# Substitutions in an antibody Fv against an Hsp20 family protein

The target was an Hsp20/alpha crystallin family protein from Acidobacteriota, one of the small heat shock proteins. The site consisted of several strands and their adjoining loops, where many acidic side chains lay among hydrophobic ones.

Target sequence: MARSINRHFQFVGSSKDVRSGQLWYPAADVYQTPDGWVVKVELAGVSAEDVEIEIDGNVLHIAGCRKDRSCSTGVSYQQMEISYSNFEKTLKFPAIIDGAQVEHEFENGLLIIHLHKRS

Starting Fv: VH: QVQLVQSGAEVKKPGSSVKVSCKASGGSDLRGTVSWVRQAPGQGLEYLGYIIPTVDETNYNEKFKGRVTITADKSTSTAYMELSSLRSEDTAVYYCARLSKRIRLNESPYLVWGQGTMVTVSS VL: DVVMTQSPLSLPVTLGQPASISCRSSQSLVSSFGFTYLNWFQQRPGQSPRRLIYKVSDLDSGVPDRFSGSGSGTDFTLKISRVEAEDVGVYYCMQSLQLIKTFGQGTKLEIK

Predicted complex (target, then binder):
């Protein structure tokens, strides 16, 4: 089950809605495979160096930050809806995943985590 | 920095048991998988088994099943490997090793080895 | 049990020259996710083993880029582009696909 909260800010003419400093919660999908799980996390604009993971029992915790690397000099923000702040995602599995072999890749703004379970 | 410190060398008689300890230090908990590997003099590496301390899950190389017991004490950050019914061919250096659970995605999980414990079995 | 077979078992090399070590597994080391769980370890004289490479070709932290790994399925190779004095030791391949890991016999690398 994947859920996201879409926040839509419409330009209103005088000031921008600033969302820096808020924790955001990326959308994620979880697939079960014959020998493990695949987790997809929607992390467009996030670099692998800014992501950490932790496994504890049956819980996968994903945390990091999305940095705005745009030039800010000489610009006037008109509409700001993308969250450039810390994020986290916690996923609870129906089985112990501690000891799983963990591999990852980034593809088109998706973080793909492969958990290879061991019986 | 994570370090694994093992107990000292032991000399044992055939038929007895040995228990080797492996203590994690340097601000790290003993929460990830701890593996045990041995090396007889002049020989290669041989995997004994592992424990996952958070869930107390163990698995042993079939060659040693029935003779090897791997345990952990999370309160002291120490893992143990006990080998019973010792024979002269069990003379070896015994190593513990672990992999970290918390990682950055652009870095590999680091693998840390203990310094090794010489166990000599002689009549 | 997955049997890991290395060759050569003894490898004398001239300083500054390349070295190559082969490893063959009795079974494929490829998971259902398509990752290959073949590792290379170095053991210097009198020291604990050190992992050099995991997943066939990925260098562990702090490992010089003169080390490289290649291969697929059941056949794997460790290469050192230019051997240095500190490379003396025994090299092991290891499969980590199975719960119980198995090592190759080891290849002793010496400077001649």

Residues are numbered sequentially along each chain, without an antibody numbering scheme. Every structure and binding effect described here was computed rather than measured.

In the starting model, heavy CDR3 ran along the target strand from Val51 to Ile55, while heavy CDR2 met target Ile96 and Asp98. The light chain covered the area around target Asp35, Gln101, Glu103 and His114 to Arg118. This design was the first running best.

## Step 1: light Ser32→Asp

Light Ser32, in CDR1, rested against target Asp35 and hydrogen-bonded to it. Against the running best, the Asp variant lost on predicted affinity and was dropped.

It gave no reliable bound structure. Charge repulsion was a likely cause, since the substitution would put one carboxylate beside another.

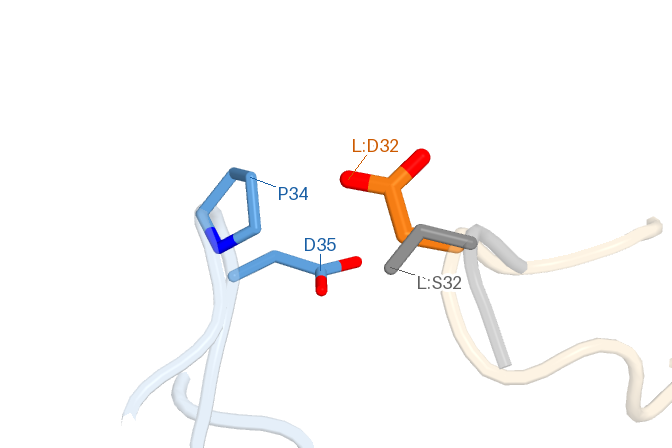
Light Ser32→Asp overlaid on the earlier design's pose near target Pro34 and Asp35, with the old side chain gray, the new one orange and target residues blue. Dashes in these pictures mark polar contacts in a single prediction; some don't hold up in repeat predictions, and the text doesn't count them.

## Step 2: heavy Leu105→Val

Heavy Leu105, in CDR3, nestled among target Ala48, Val51, His104 and Leu111, and its backbone hydrogen-bonded to Val51 and His104. Compared with the running best, Val was predicted to reduce affinity, so Leu stayed.

The variant could not be placed with confidence. Valine is shorter and branches next to the backbone, so it probably filled this largely hydrophobic pocket less well.

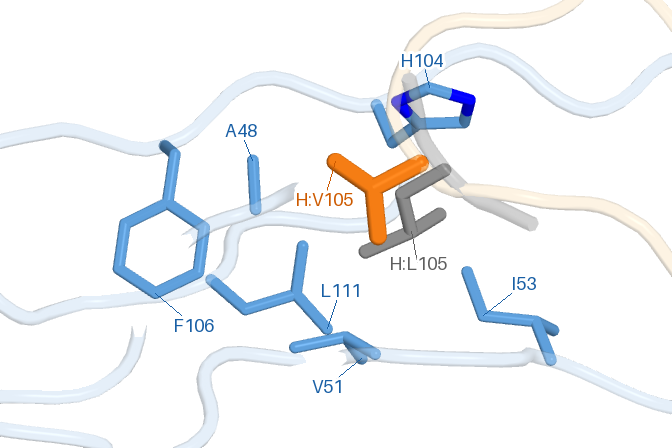
Heavy Leu105→Val among target Ala48, Val51, Ile53, His104, Phe106 and Leu111.

## Step 3: heavy Thr54→Ser + heavy Lys101→Arg

Both original residues engaged target Asp98, heavy Thr54 in CDR2 by a hydrogen bond and heavy Lys101 in CDR3 by a salt bridge. The lysine also hydrogen-bonded to the backbone of target Ile55. In the prediction, the variant performed worse than the running best and was set aside.

Its binding geometry was uncertain. Both substitutions were conservative, and either the missing methyl group or the bulkier cation could have been responsible.

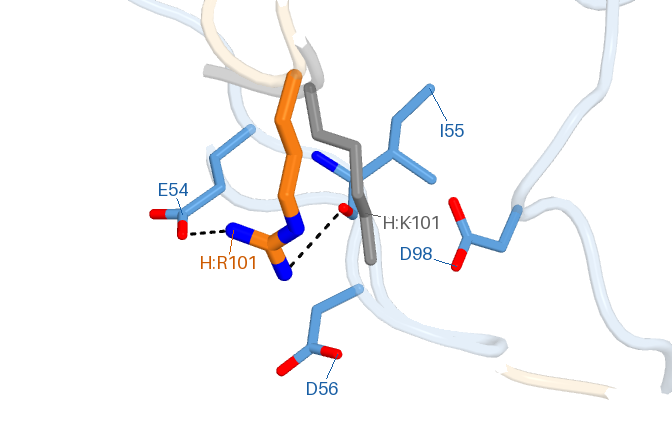
Heavy Lys101→Arg with target Glu54, Ile55, Asp56 and Asp98.

## Step 4: light Ser96→Asp + light Leu99→Ile

In light CDR3, Ser96 made a backbone hydrogen bond to target Gln101, and Leu99 leaned on target Arg118. The pair tied with the running best on predicted affinity and was not kept.

Light Asp96 retained the backbone bond and added a salt bridge to target Arg118, while light Ile99 shifted to target Ser119. Heavy Asn106 and light Phe33 lost some packing, which may have offset the new charge pair.

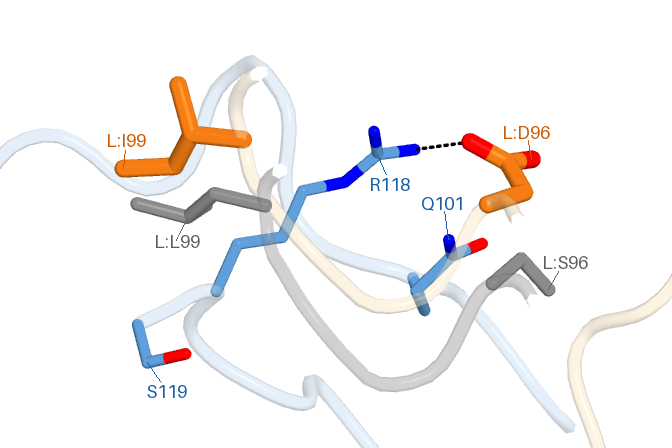
Light Ser96→Asp + light Leu99→Ile beside target Gln101, Arg118 and Ser119.

## Step 5: heavy Thr54→Ser + heavy Asn106→Gly

Heavy Thr54 hydrogen-bonded to target Asp98, and heavy Asn106, in CDR3, lay against target Ala48 and Glu49. Together, the substitutions were predicted to reduce affinity relative to the running best, and neither was retained.

No dependable model of the complex emerged. Heavy Thr54→Ser had now appeared in two losing pairs, which cast suspicion on it without isolating its effect.

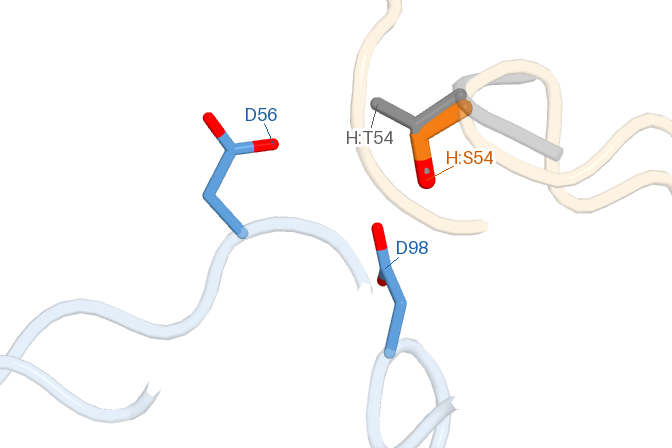
Heavy Thr54→Ser overlaid on the earlier design's pose, with target Asp56 and Asp98.

## Step 6: heavy Lys101→Asn + light Leu99→Gln

Heavy Lys101 linked target Asp98 and the Ile55 backbone, while light Leu99 touched target Arg118. The variant was predicted to perform worse than the running best and was discarded.

Its contacts could not be read reliably. The pair removed a charge from one chain and made a hydrophobic position polar in the other, so the loss could not be assigned to either.

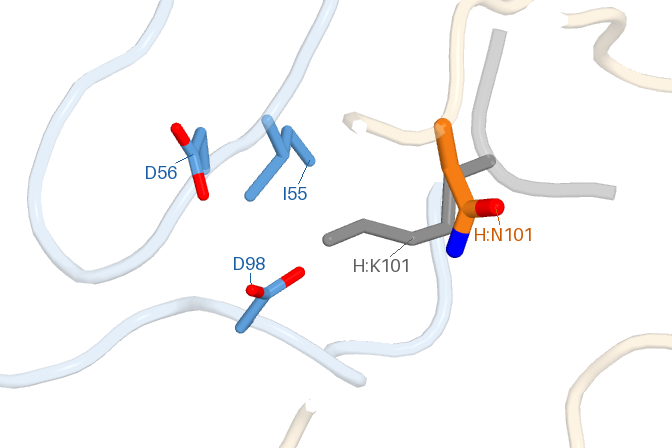
Heavy Lys101→Asn near target Ile55, Asp56 and Asp98.

## Step 7: light Ser96→Gln

Light Ser96 held target Gln101 through a backbone hydrogen bond. Against the running best, the Gln variant lost on computed affinity, and Ser remained.

There was no trustworthy structure to inspect. Glutamine could in principle make the same backbone bond, so the original contact did not explain the result.

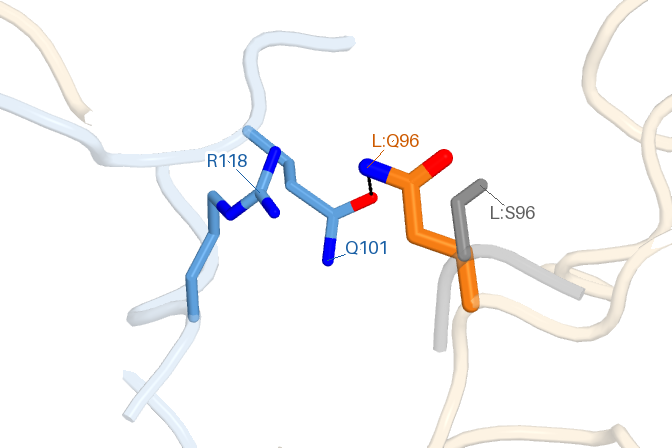
Light Ser96→Gln with target Gln101 and Arg118.

## Step 8: heavy Arg31→Lys + light Ser31→Asn

In the two CDR1 loops, heavy Arg31 only grazed target Asp56, and light Ser31 sat against target His116. Compared with the running best, the pair was predicted to enhance affinity, and both were carried forward.

Light Asn31 kept the contact with target His116 and added a hydrogen bond to target Gln101, whereas heavy Lys31 merely brushed target Glu54. Elsewhere, heavy Arg104 gained contact with target Glu49, while heavy Ile103 and light Phe33 lost some packing. The amide's longer reach was a plausible source of the gain, though neither substitution was tested alone.

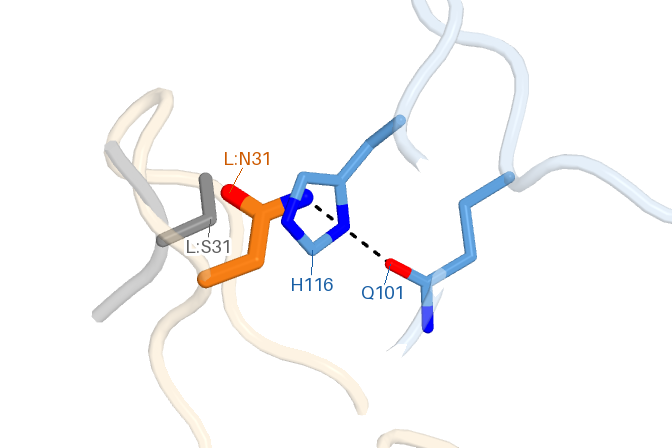
Light Ser31→Asn beside target Gln101 and His116.

## Step 9: heavy Ile103→Leu + heavy Leu105→Ser

Heavy Ile103, in CDR3, paired backbone to backbone with target Ile53. Heavy Leu105 occupied the pocket formed by target Ala48, Val51, Ile53, His104 and Leu111. In the prediction, this variant performed far worse than the running best and was rejected.

Its placement was unresolved. A small polar serine would probably leave the pocket underfilled, consistent with the earlier valine result, although the substitution at heavy 103 may also have contributed.

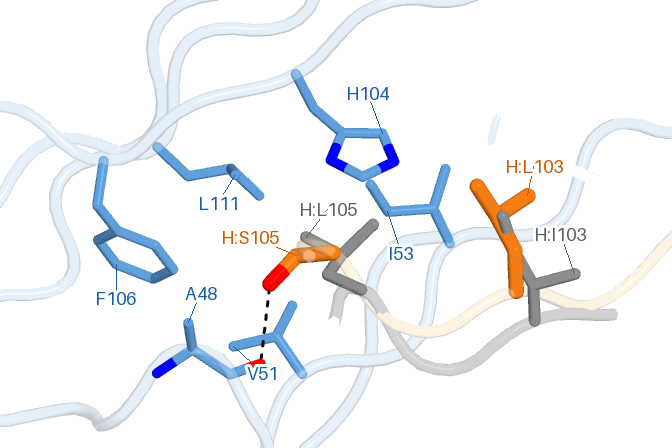
Heavy Ile103→Leu + heavy Leu105→Ser among target Ala48, Val51, Ile53, His104, Phe106 and Leu111.

## Step 10: light Lys101→Ser

Light Lys101, in CDR3, had no persistent contact with the target, although it had been near target Arg118 in the starting model. The Ser variant won on predicted affinity and became the running best.

Serine made no lasting contact either, but light Gln98 gained a backbone hydrogen bond to target Arg118. Removing a positive charge may have let the loop settle closer to that arginine.

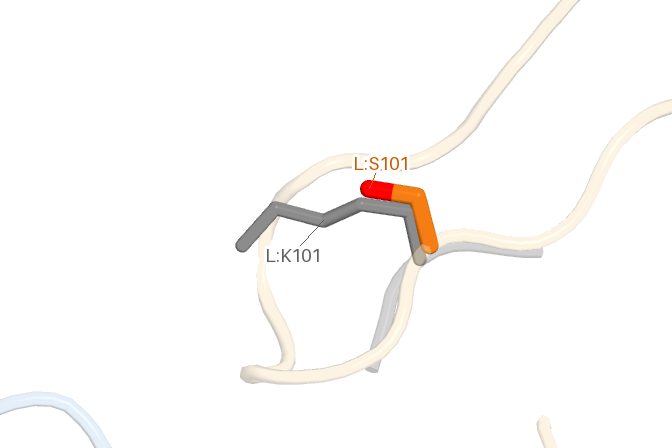
Light Lys101→Ser, with no target residue close enough to be drawn.

## Step 11: light Lys55→Arg

Light Lys55, in CDR2, lay against target Glu103 and formed a salt bridge with it. Compared with the running best, Arg was predicted to preserve affinity, and Lys was left in place.

Arginine made the same contacts, suggesting that either cation suited this glutamate. Heavy Arg104 lost its packing against target Glu52 at no evident cost.

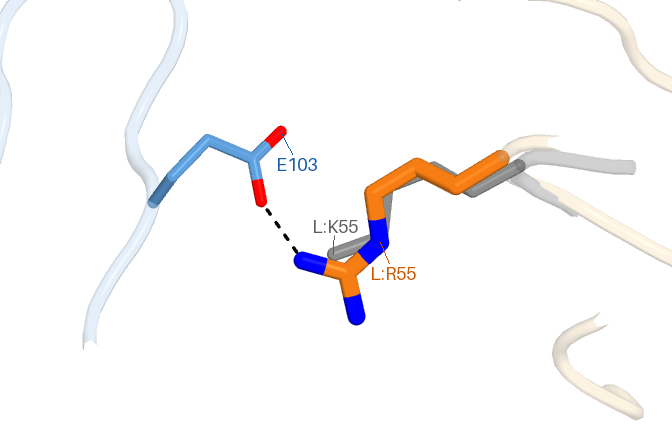
Light Lys55→Arg next to target Glu103.

## Step 12: heavy Ile103→Ala + light Ser32→Tyr

Heavy Ile103 now touched target Ile53 and Val102 in addition to making its backbone bond. Light Ser32 hydrogen-bonded to target Asp35 and His116. The variant was predicted to perform far worse than the running best and went no further.

No convincing bound arrangement was found. Alanine would remove hydrophobic contact, while tyrosine might crowd a tight polar site, and either or both could have caused the large drop.

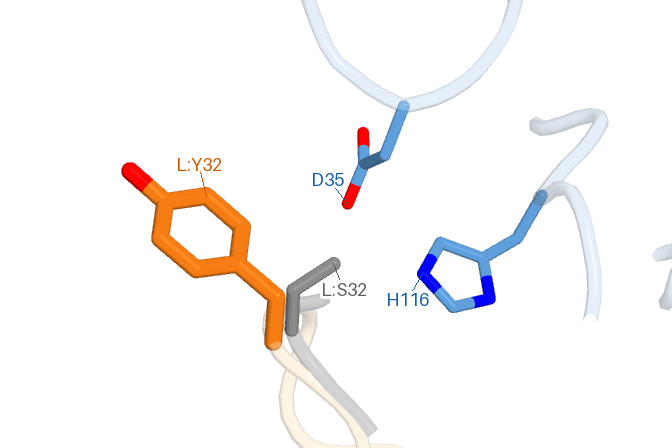
Light Ser32→Tyr overlaid on the earlier design's pose, with target Asp35 and His116.

## Step 13: heavy Asn106→Gly + light Leu99→Glu

Heavy Asn106 contacted target Ala48 and Glu49. Light Leu99 lay along target Arg118 and Ser119, with a backbone hydrogen bond to the arginine. Against the running best, the variant tied on modelled affinity and was not adopted.

Heavy Gly106 kept only faint contact, while light Glu99 rested on target Arg118 and paired with the backbone of target Ser119. Both positions may have been tolerant, or a loss at one may have cancelled a gain at the other.

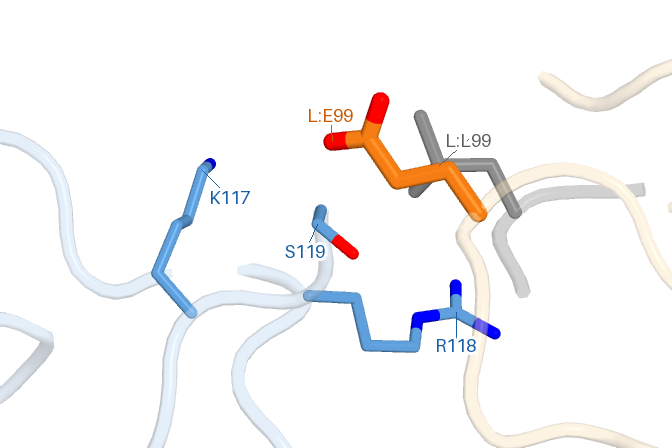
Light Leu99→Glu alongside target Lys117, Arg118 and Ser119.

## Step 14: heavy Val55→Pro + light Leu99→Ile

Heavy Val55, in CDR2, touched target Ile96 and Asp98, and light Leu99 still met target Arg118 and Ser119. The pair was predicted to reduce affinity compared with the running best and was dropped.

Heavy Pro55 touched only target Ile96. Light Ile99 kept its backbone bond to target Arg118 but packed only against Ser119. The hydrogen bonds from heavy Thr54 to target Asp98 and from light Asn31 to target Gln101 also disappeared. Proline may have distorted CDR2, since light Ile99 had earlier been part of a tie, but that remained an inference.

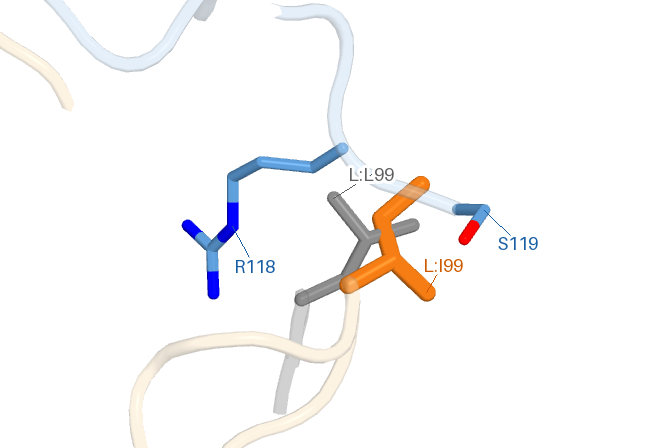
Light Leu99→Ile with target Arg118 and Ser119.

## Step 15: heavy Lys101→Asn

Heavy Lys101 still formed its salt bridge with target Asp98 and its hydrogen bond to the target Ile55 backbone. In the prediction, the Asn variant performed better than the running best and replaced it.

Heavy Asn101 bonded to the target Ile55 backbone through both its side chain and its own backbone, probably extending the strand pairing. Heavy Lys31 gained a salt bridge to target Asp56, and heavy Thr54 traded its bond to target Asp98 for packing against Asp56. These gains apparently outweighed the lost contacts. The loss in step 6 therefore probably reflected light Leu99→Gln or the earlier sequence background.

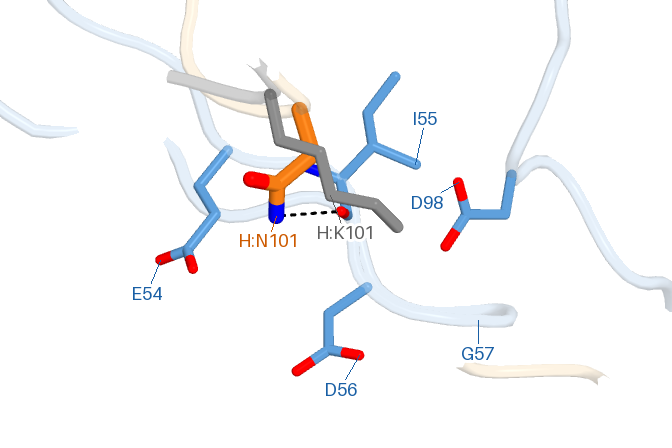
Heavy Lys101→Asn with target Glu54, Ile55, Asp56, Gly57 and Asp98.

## Step 16: light Ser96→Gln

Light Ser96 still made its backbone hydrogen bond to target Gln101. Against the running best, the Gln variant tied on predicted affinity, so Ser stayed.

Glutamine preserved that bond and added no contact. The same substitution had lost in step 7, suggesting that its effect depended on the surrounding sequence.

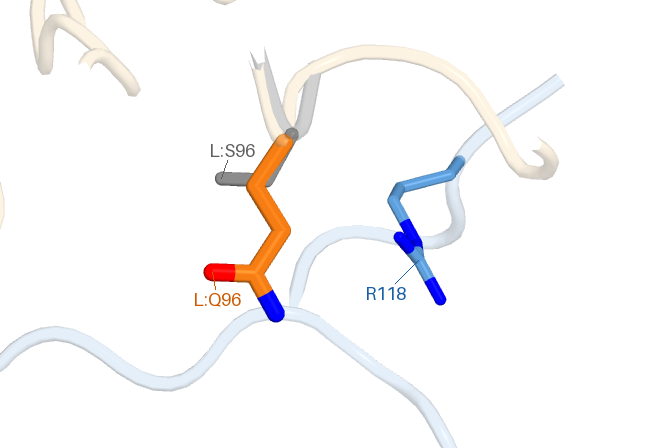
Light Ser96→Gln near target Arg118.

## The best design and what the predictions favored

The step 15 variant ranked highest, with predicted binding far better than the start. It carried heavy Arg31→Lys + heavy Lys101→Asn + light Ser31→Asn + light Lys101→Ser, and its interface was modelled with confidence.

Final Fv: VH: QVQLVQSGAEVKKPGSSVKVSCKASGGSDLKGTVSWVRQAPGQGLEYLGYIIPTVDETNYNEKFKGRVTITADKSTSTAYMELSSLRSEDTAVYYCARLSNRIRLNESPYLVWGQGTMVTVSS VL: DVVMTQSPLSLPVTLGQPASISCRSSQSLVNSFGFTYLNWFQQRPGQSPRRLIYKVSDLDSGVPDRFSGSGSGTDFTLKISRVEAEDVGVYYCMQSLQLISTFGQGTKLEIK

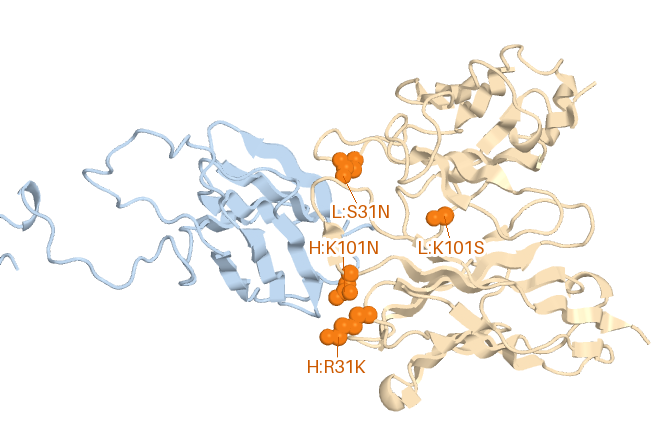
The whole final complex, with the target pale blue, the binder pale orange and side chains that differ from the start as orange spheres.

The predictions favored a heavy CDR3 that paired with the target backbone from Val51 to Ile55. That loop used an amide at heavy 101, a hydrophobic isoleucine at heavy 103 and a pocket-filling leucine at heavy 105. Around it, positive side chains at heavy 31, heavy 102 and light 55 met target Asp56, Glu54 and Glu103, respectively.

On the light chain, the favored design had hydrogen-bonding Asn31, small neutral Ser32 and uncharged Ser101. Light Phe33, Phe35 and Tyr37 supplied aromatic packing, although they were never varied. Light 55 accepted either Lys or Arg, while tolerance at light 96 and 99 varied with the residue and its context.

The clearest things to avoid, by these predictions, were a smaller side chain at heavy 105, an acid at light 32 and a lysine at light 101. Bulk at light 32, serine at heavy 54, proline at heavy 55 and replacements for heavy Ile103 also looked unfavorable, but were tested only alongside other substitutions.